The target was an anticodon-binding domain-containing protein from Actinomycetota.

Target sequence: MVYLFCHNLLPYVIEPAAGLTRSLMAFMVDAYTEDEAPNAKAGVDKRTVLKLDPRLSPVKVAGLPLSRNSDLSPKARDLAAQLRQWWNVDFDDAQAIGKRYRRQDEIGTPFCVTVDFDSPDDNAVTVRERDTMAQERVSIDKVKEYLGGKLLGC

Starting nanobody, numbered sequentially rather than by an antibody scheme: EVQLVESGGGLVQPGGSLRLSCAASGFKFSYYDMSWVRQAPGKGLEWVATIDADGDDIDYVDSVKGRFTISRDNAKKSLYLQMNSLRAEDTAVYYCAKLDYYGLEIESRGQGTLVTVSS

In silico complex, binder last:
Amino acid sequence: MVYLFCHNLLPYVIEPAAGLTRSLMAFMVDAYTEDEAPNAKAGVDKRTVLKLDPRLSPVKVAGLPLSRNSDLSPKARDLAAQLRQWWNVDFDDAQAIGKRYRRQDEIGTPFCVTVDFDSPDDNAVTVRERDTMAQERVSIDKVKEYLGGKLLGC
Amino acid sequence: EVQLVESGGGLVQPGGSLRLSCAASGFKFSYYDMSWVRQAPGKGLEWVATIDADGDDIDYVDSVKGRFTISRDNAKKSLYLQMNSLRAEDTAVYYCAKLDYYGLEIESRGQGTLVTVSS
Repeated sequence: MVYLFCHNLLPYVIEPAAGLTRSLMAFMVDAYTEDEAPNAKAGVDKRTVLKLDPRLSPVKVAGLPLSRNSDLSPKARDLAAQLRQWWNVDFDDAQAIGKRYRRQDEIGTPFCVTVDFDSPDDNAVTVRERDTMAQERVSIDKVKEYLGGKLLGC
Repeated sequence: EVQLVESGGGLVQPGGSLRLSCAASGFKFSYYDMSWVRQAPGKGLEWVATIDADGDDIDYVDSVKGRFTISRDNAKKSLYLQMNSLRAEDTAVYYCAKLDYYGLEIESRGQGTLVTVSS
């Protein structure tokens, strides 16, 4: 069972700091996973992923442009800024797109939203789920609602 | 239809140089990260180098660092591999490879060009 770090769910325990530290370590050890994923290097390698319950993840969403050369970064930055009203949201346009996804997997970010070359035409982004690597095309107008349903009141 | 056509392979002595080219067509070349991979006789595919769509993020397998240079020309829809200080273990068929839209796996590759490094 994963405990929420919301203030209302903290147990009434005499030594909460020591108990919280050990509980945090147990959650981190339990969440740490190496699974297999296709890679850009002509193979399958182990993906390091921190499969935390989304309520425990430090970053809830990452906003990513597919490429910097196409002005996609400003749009991804703007989307990330809009979502920051509700969650801790990262923005990352460093290095190749696949490396951005892997960095978020390693810190336990449950969702990435990617602004791509089709986004101006269909007003949509791709939402990638951390654990399954599943991708879904979601209208920009509906991204907050979509993530709200997935993040269960976070 | 995605097409990737490699050229520039051949026979070269150890310490020599070759420049491989890959002509791409049938897709928006500038949208995709690209790789060189190689296959030595009787071996599996080995990743050699990757360059992102912007040309800003480049990675090499350790065995070729400092000797090989990947580059791209998005206007010409071309990918290149400059191979210097060639060694016998570089002998392989070299393939140009297109990654998927999100840069997560290889989606397509060409027929390859043979590089033989021998005395």

All structures and binding effects here came from computation, not measurement.

The first design changed L to Y at position 99, in the binder's CDR3, where leucine rested against target A40. The variant was predicted to be a far worse binder than the starting design, which remained the incumbent. It could not be placed reliably on the target. The larger ring may have been hard to accommodate with the rest of the sequence as it stood.

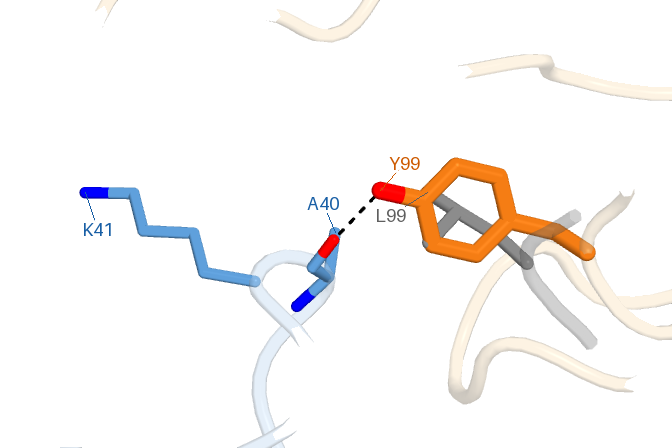
L to Y at position 99 near target A40 and K41, with the old side chain gray, the new one orange and target residues blue. Throughout, dashed lines are the polar contacts of just the one model drawn; a bond that most other predictions lack is treated as absent in the text.

Next came G to F at position 103, a CDR3 glycine that only grazed target A40, I97 and G98. The prediction was a large impairment, and the change was dropped. No dependable binding arrangement emerged. Glycine takes little room and allows unusual backbone angles, and the loop may have needed either property.

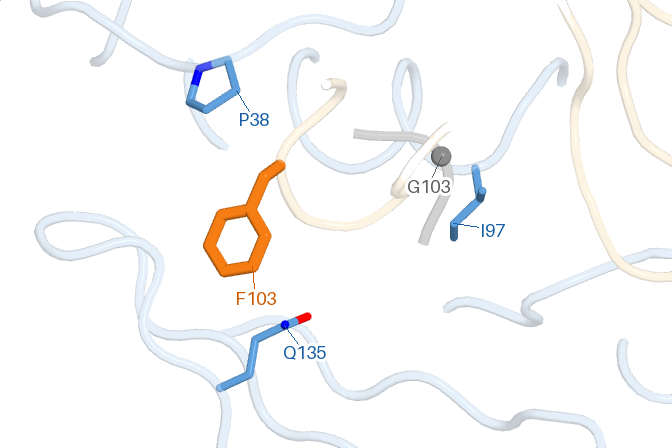
G to F at position 103, laid onto the earlier design's pose, with target P38, I97 and Q135.

The change of L to E at position 104 replaced a CDR3 residue whose backbone hydrogen-bonded to that of target A40. Against the incumbent, predicted binding came out about equal, so leucine stayed. Glutamate kept the backbone bond, leaned on target Y101 and formed a salt bridge with target R128, while binder L45 met target A42. The cost of taking a carboxylate out of water may have cancelled these gains.

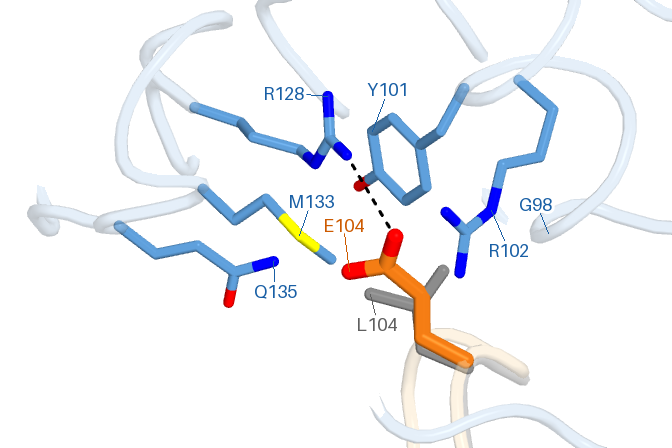
L to E at position 104, with target residues including Y101, R102 and R128.

One residue along, E to Y at position 105 altered a side chain lying against target P38. This variant was a worse predicted binder than the incumbent and was set aside. Tyrosine still touched P38, but binder Y101 lost both its packing and its backbone hydrogen bond with target F117. That suggested the ring had shifted another part of CDR3.

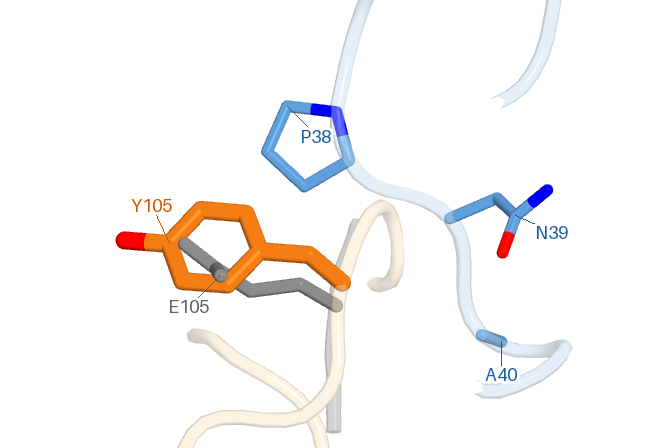
E to Y at position 105, with target P38, N39 and A40.

In CDR2, D to E at position 57 lengthened an aspartate that touched target Q95, A96 and K99, hydrogen-bonding to the A96 backbone and pairing with the charge of K99. A large impairment was predicted, so aspartate stayed. The variant gave no convincing complex. Since the charge was unchanged, the site probably depended on the shorter side chain's exact reach.

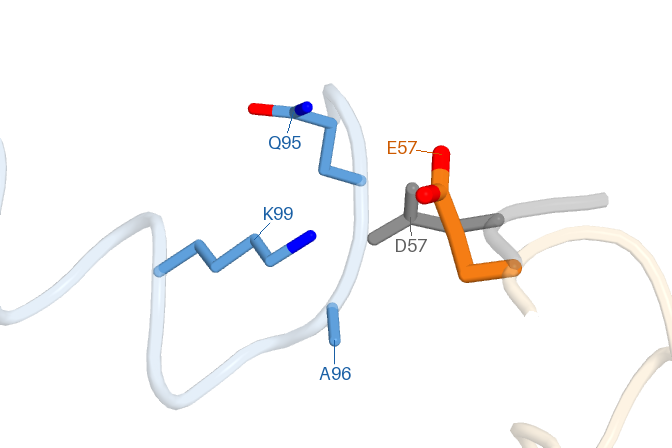
D to E at position 57, with target Q95, A96 and K99.

Beside it, D to R at position 56 reversed the charge of a residue salt-bridged to target R68. Compared with the incumbent, computed binding was roughly equivalent, and the change was not adopted. The new arginine lay against R68 despite their like charges. Arginines can stack, which may have compensated, or the original bridge may have contributed little.

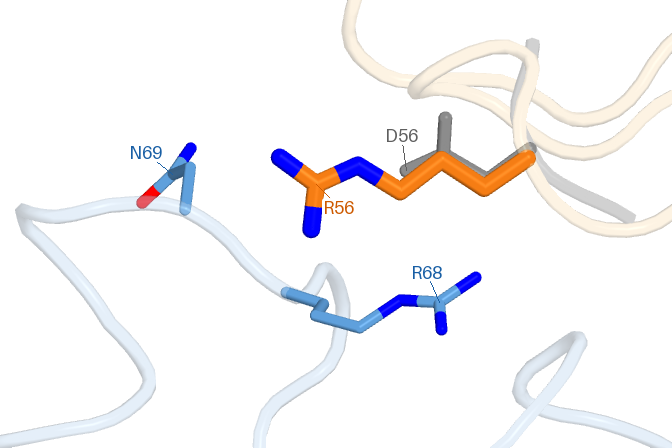
D to R at position 56, with target R68 and N69.

In CDR1, Y to M at position 31 replaced a ring that sat against target F117. The methionine variant was expected to bind far worse than the incumbent and was discarded. Its position on the target was uncertain. A flexible chain was presumably a poor substitute for a flat aromatic face against phenylalanine.

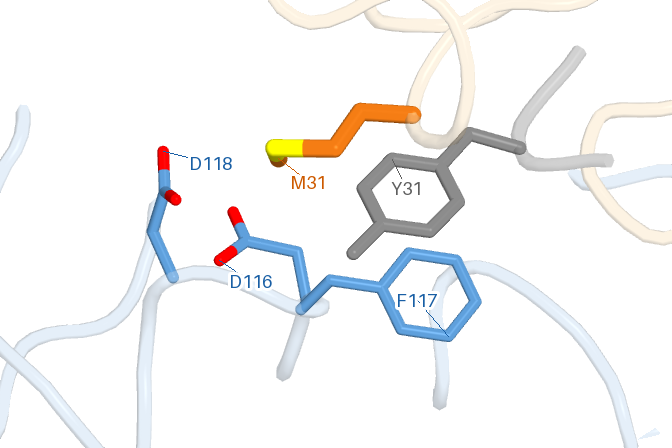
Y to M at position 31, with target D116, F117 and D118.

The next design made the change A to L at position 53, where the CDR2 alanine had no consistent contact with the target. The prediction was an improvement, and this became the incumbent. Leucine reached target S67 and F117, and binder D56 gained a hydrogen bond to target N69, although binder Y102 came off target L66. The larger hydrophobic side chain probably filled space that alanine had left empty.

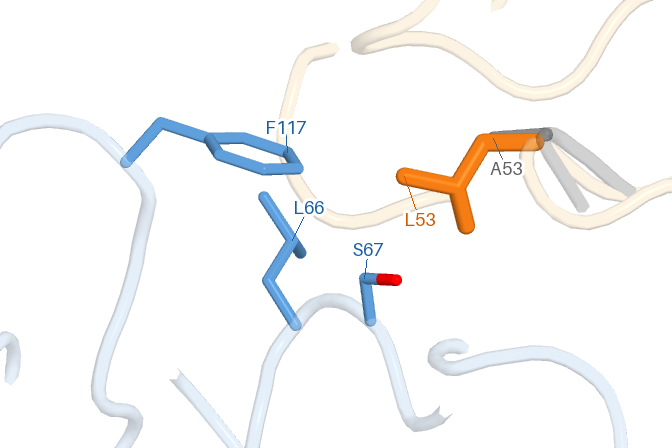
A to L at position 53, with target L66, S67 and F117.

With L53 carried forward, G to T at position 103 revisited the glycine that skimmed target A40, I97 and G98. Against the incumbent, modelled binding came out far worse, and glycine stayed. Threonine only brushed target P38 and Q135, and binder L104 lost a contact it had in the incumbent with target Y101. Taken with the phenylalanine result, this suggested that even a modest side chain disturbed the loop.

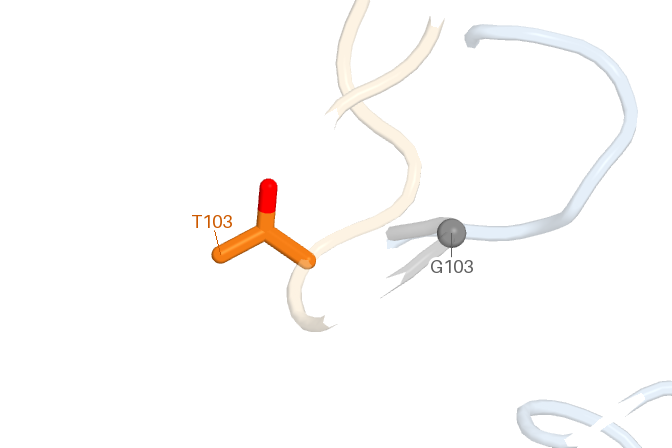
G to T at position 103, with the old binder laid onto the new pose.

Then L to H at position 53 exchanged the leucine lying against target S67 and F117. The variant was a far worse predicted binder, so leucine was retained. Histidine touched the same residues, but binder D52 lost target A96, and binder D54 lost its bond to the target R68 backbone and its contact with N69. The rigid, polar ring seemed to unsettle its CDR2 neighbours.

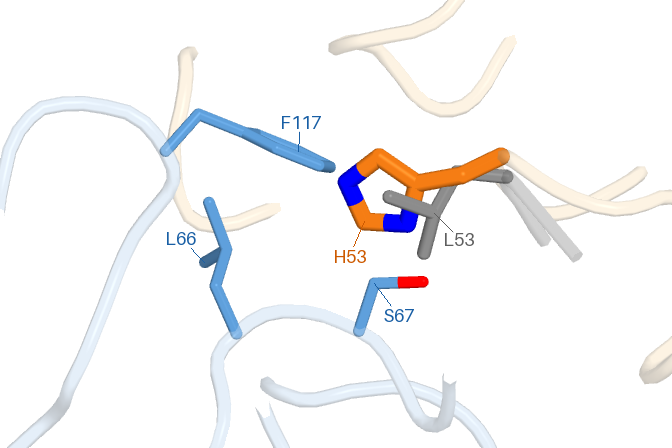
L to H at position 53, with target L66, S67 and F117.

The change of D to T at position 54 involved a CDR2 aspartate nestled against target S67 and N69, with hydrogen bonds to S67 and the R68 backbone and a salt bridge to R68. An impairment was predicted, and the incumbent stood. Threonine scarcely reached S67, and binder D56 lost its bond to N69, though binder Y102 regained target L66. A neutral hydroxyl apparently could not replace the carboxylate in this network.

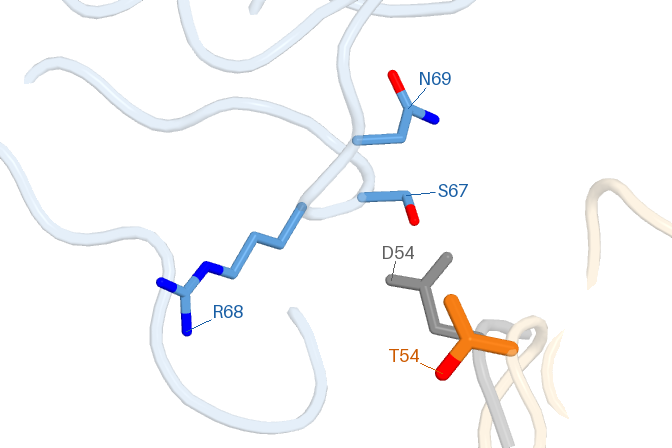
D to T at position 54, with target S67, R68 and N69.

Another design changed L to S at position 53, again replacing the leucine on target S67 and F117. Relative to the incumbent, predicted binding was far worse, and serine was not kept. It made only glancing contact with S67. Binder D54 and D56 both lost target N69, while binder Y102 returned to target L66. Alongside alanine and histidine, this pointed to a preference for nonpolar bulk here.

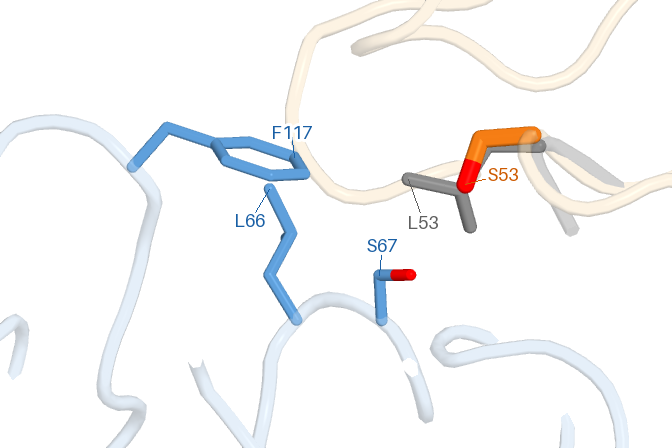
L to S at position 53, with target L66, S67 and F117.

The following design combined D to G at position 54 with L to E at position 104. The aspartate had engaged target S67, R68 and N69, and the leucine had contacted target Y101 and the A40 backbone. The variant was computed to bind far worse than the incumbent, and neither change was kept. No reliable complex was found. Loss of the D54 network was the likelier cause, given the threonine result, but the glycine change was never tested alone.

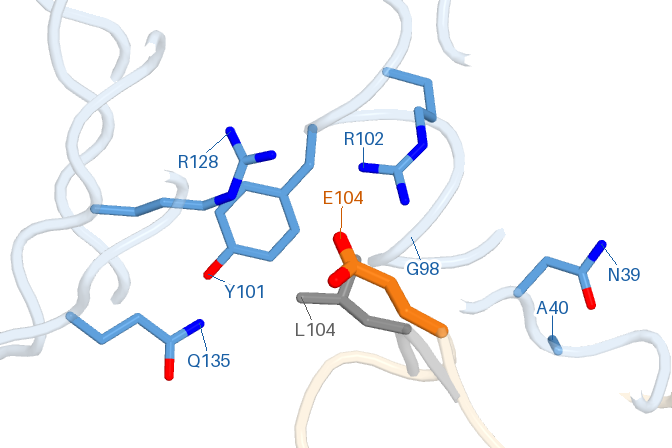
L to E at position 104, laid onto the earlier design's pose, with target residues including A40, Y101, R102 and R128.

Another pairing joined L to Y at position 99 with L to E at position 104. The first leucine had rested on target A40, and the second had touched target Y101 while bonding backbone to backbone with A40. The prediction was an improvement, and both changes joined L53 in the incumbent. Y99 kept the A40 packing and added a hydrogen bond to its backbone. E104 retained its own backbone bond, lay against target Y101 and R128, formed salt bridges with target R102 and R128, and hydrogen-bonded to target Q135.

Singly, the tyrosine had been predicted to be very harmful and the glutamate neutral. Perhaps anchoring E104 among the arginines positioned the loop so that tyrosine fitted. However, those single changes were made before L53 was present, so it may also have contributed.

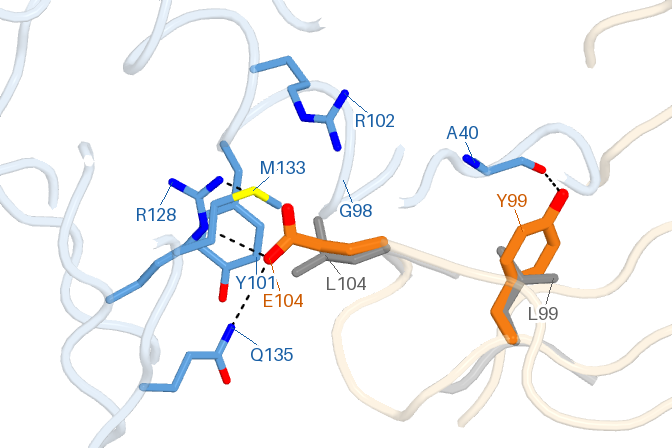
L to E at position 104 and L to Y at position 99, with target residues including A40, Y101, R102, R128 and Q135.

Back in CDR2, D to M at position 52 replaced an aspartate that paired with target R68 and touched target A96. Against the incumbent, computed binding came out far worse, and aspartate stayed. The variant had no trustworthy placement. A longer, uncharged side chain could not keep the salt bridge and may also have crowded the loop.

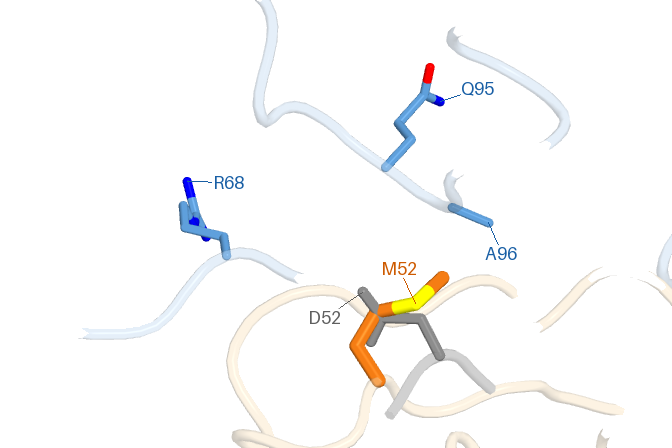
D to M at position 52, with target R68, Q95 and A96.

In CDR3, D to S at position 100 changed a residue with no sustained target contact. The serine variant was a better predicted binder and became the incumbent. Serine made no lasting contact either. Binder Y102 gained packing against target D116, while binder E104 lost its bond to target Q135 and sat near the like charge of target D105. These contacts did not clearly explain the gain, though removing a charge may have helped the loop indirectly.

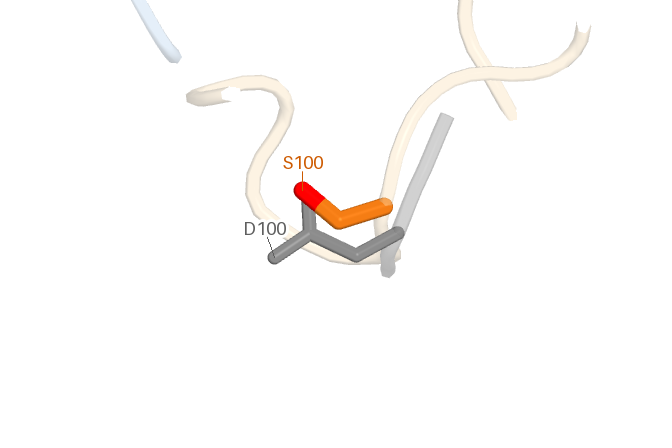
D to S at position 100 of the binder.

With S100 in place, E to G at position 104 removed a side chain that touched target Y101, bridged to target R102 and R128, and lay near target D105. A large impairment was predicted, so glutamate stayed. Glycine's backbone bonded to target N39 instead of A40, and binder I106 lost its contact with A40. Since leucine had also been workable here, the loss probably reflected missing bulk and added flexibility as well as missing charge.

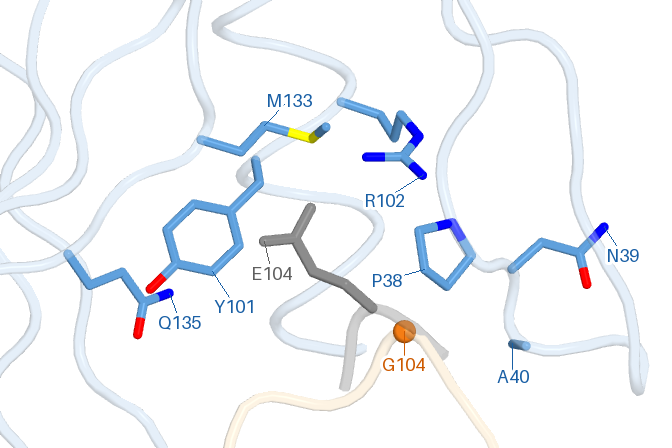
E to G at position 104, with target residues including N39, A40, Y101 and R102.

The best design overall carried A to L at position 53, L to Y at position 99, D to S at position 100 and L to E at position 104. It was predicted to bind far better than the start, with a confidently modelled interface.

Final sequence: EVQLVESGGGLVQPGGSLRLSCAASGFKFSYYDMSWVRQAPGKGLEWVATIDLDGDDIDYVDSVKGRFTISRDNAKKSLYLQMNSLRAEDTAVYYCAKYSYYGEEIESRGQGTLVTVSS

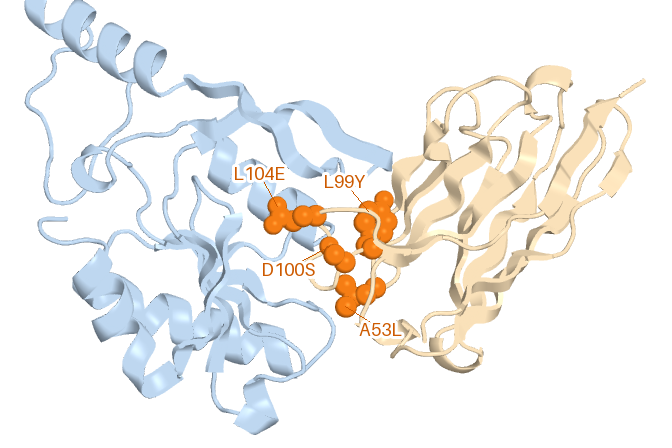
The whole final complex, with the target pale blue, the binder pale orange and side chains that differ from the start as orange spheres.

For this target, the predictions favored an acidic CDR2, with binder D52 and D54 facing target R68, and D57 and D59 facing target K99. Position 57 preferred aspartate even over glutamate, whereas position 56 tolerated a charge reversal. Around target F117, they favored aromatic rings at binder positions 31 and 101 and a hydrophobic leucine at 53. In CDR3, they favored glycine at 103, serine over aspartate at 100, and Y99 on target A40 together with E104 reaching target R102 and R128. Binder Y102 also hydrogen-bonded to target D116 and T126, though like binder D59 and Y101 it was never varied.

The changes to avoid, by these predictions, were small or polar residues at 53, loss of the carboxylate at 52 or 54, methionine at 31, a side chain at 103, glycine at 104 and tyrosine at 105. Tyrosine at 99 was favored only in the company of L53 and E104.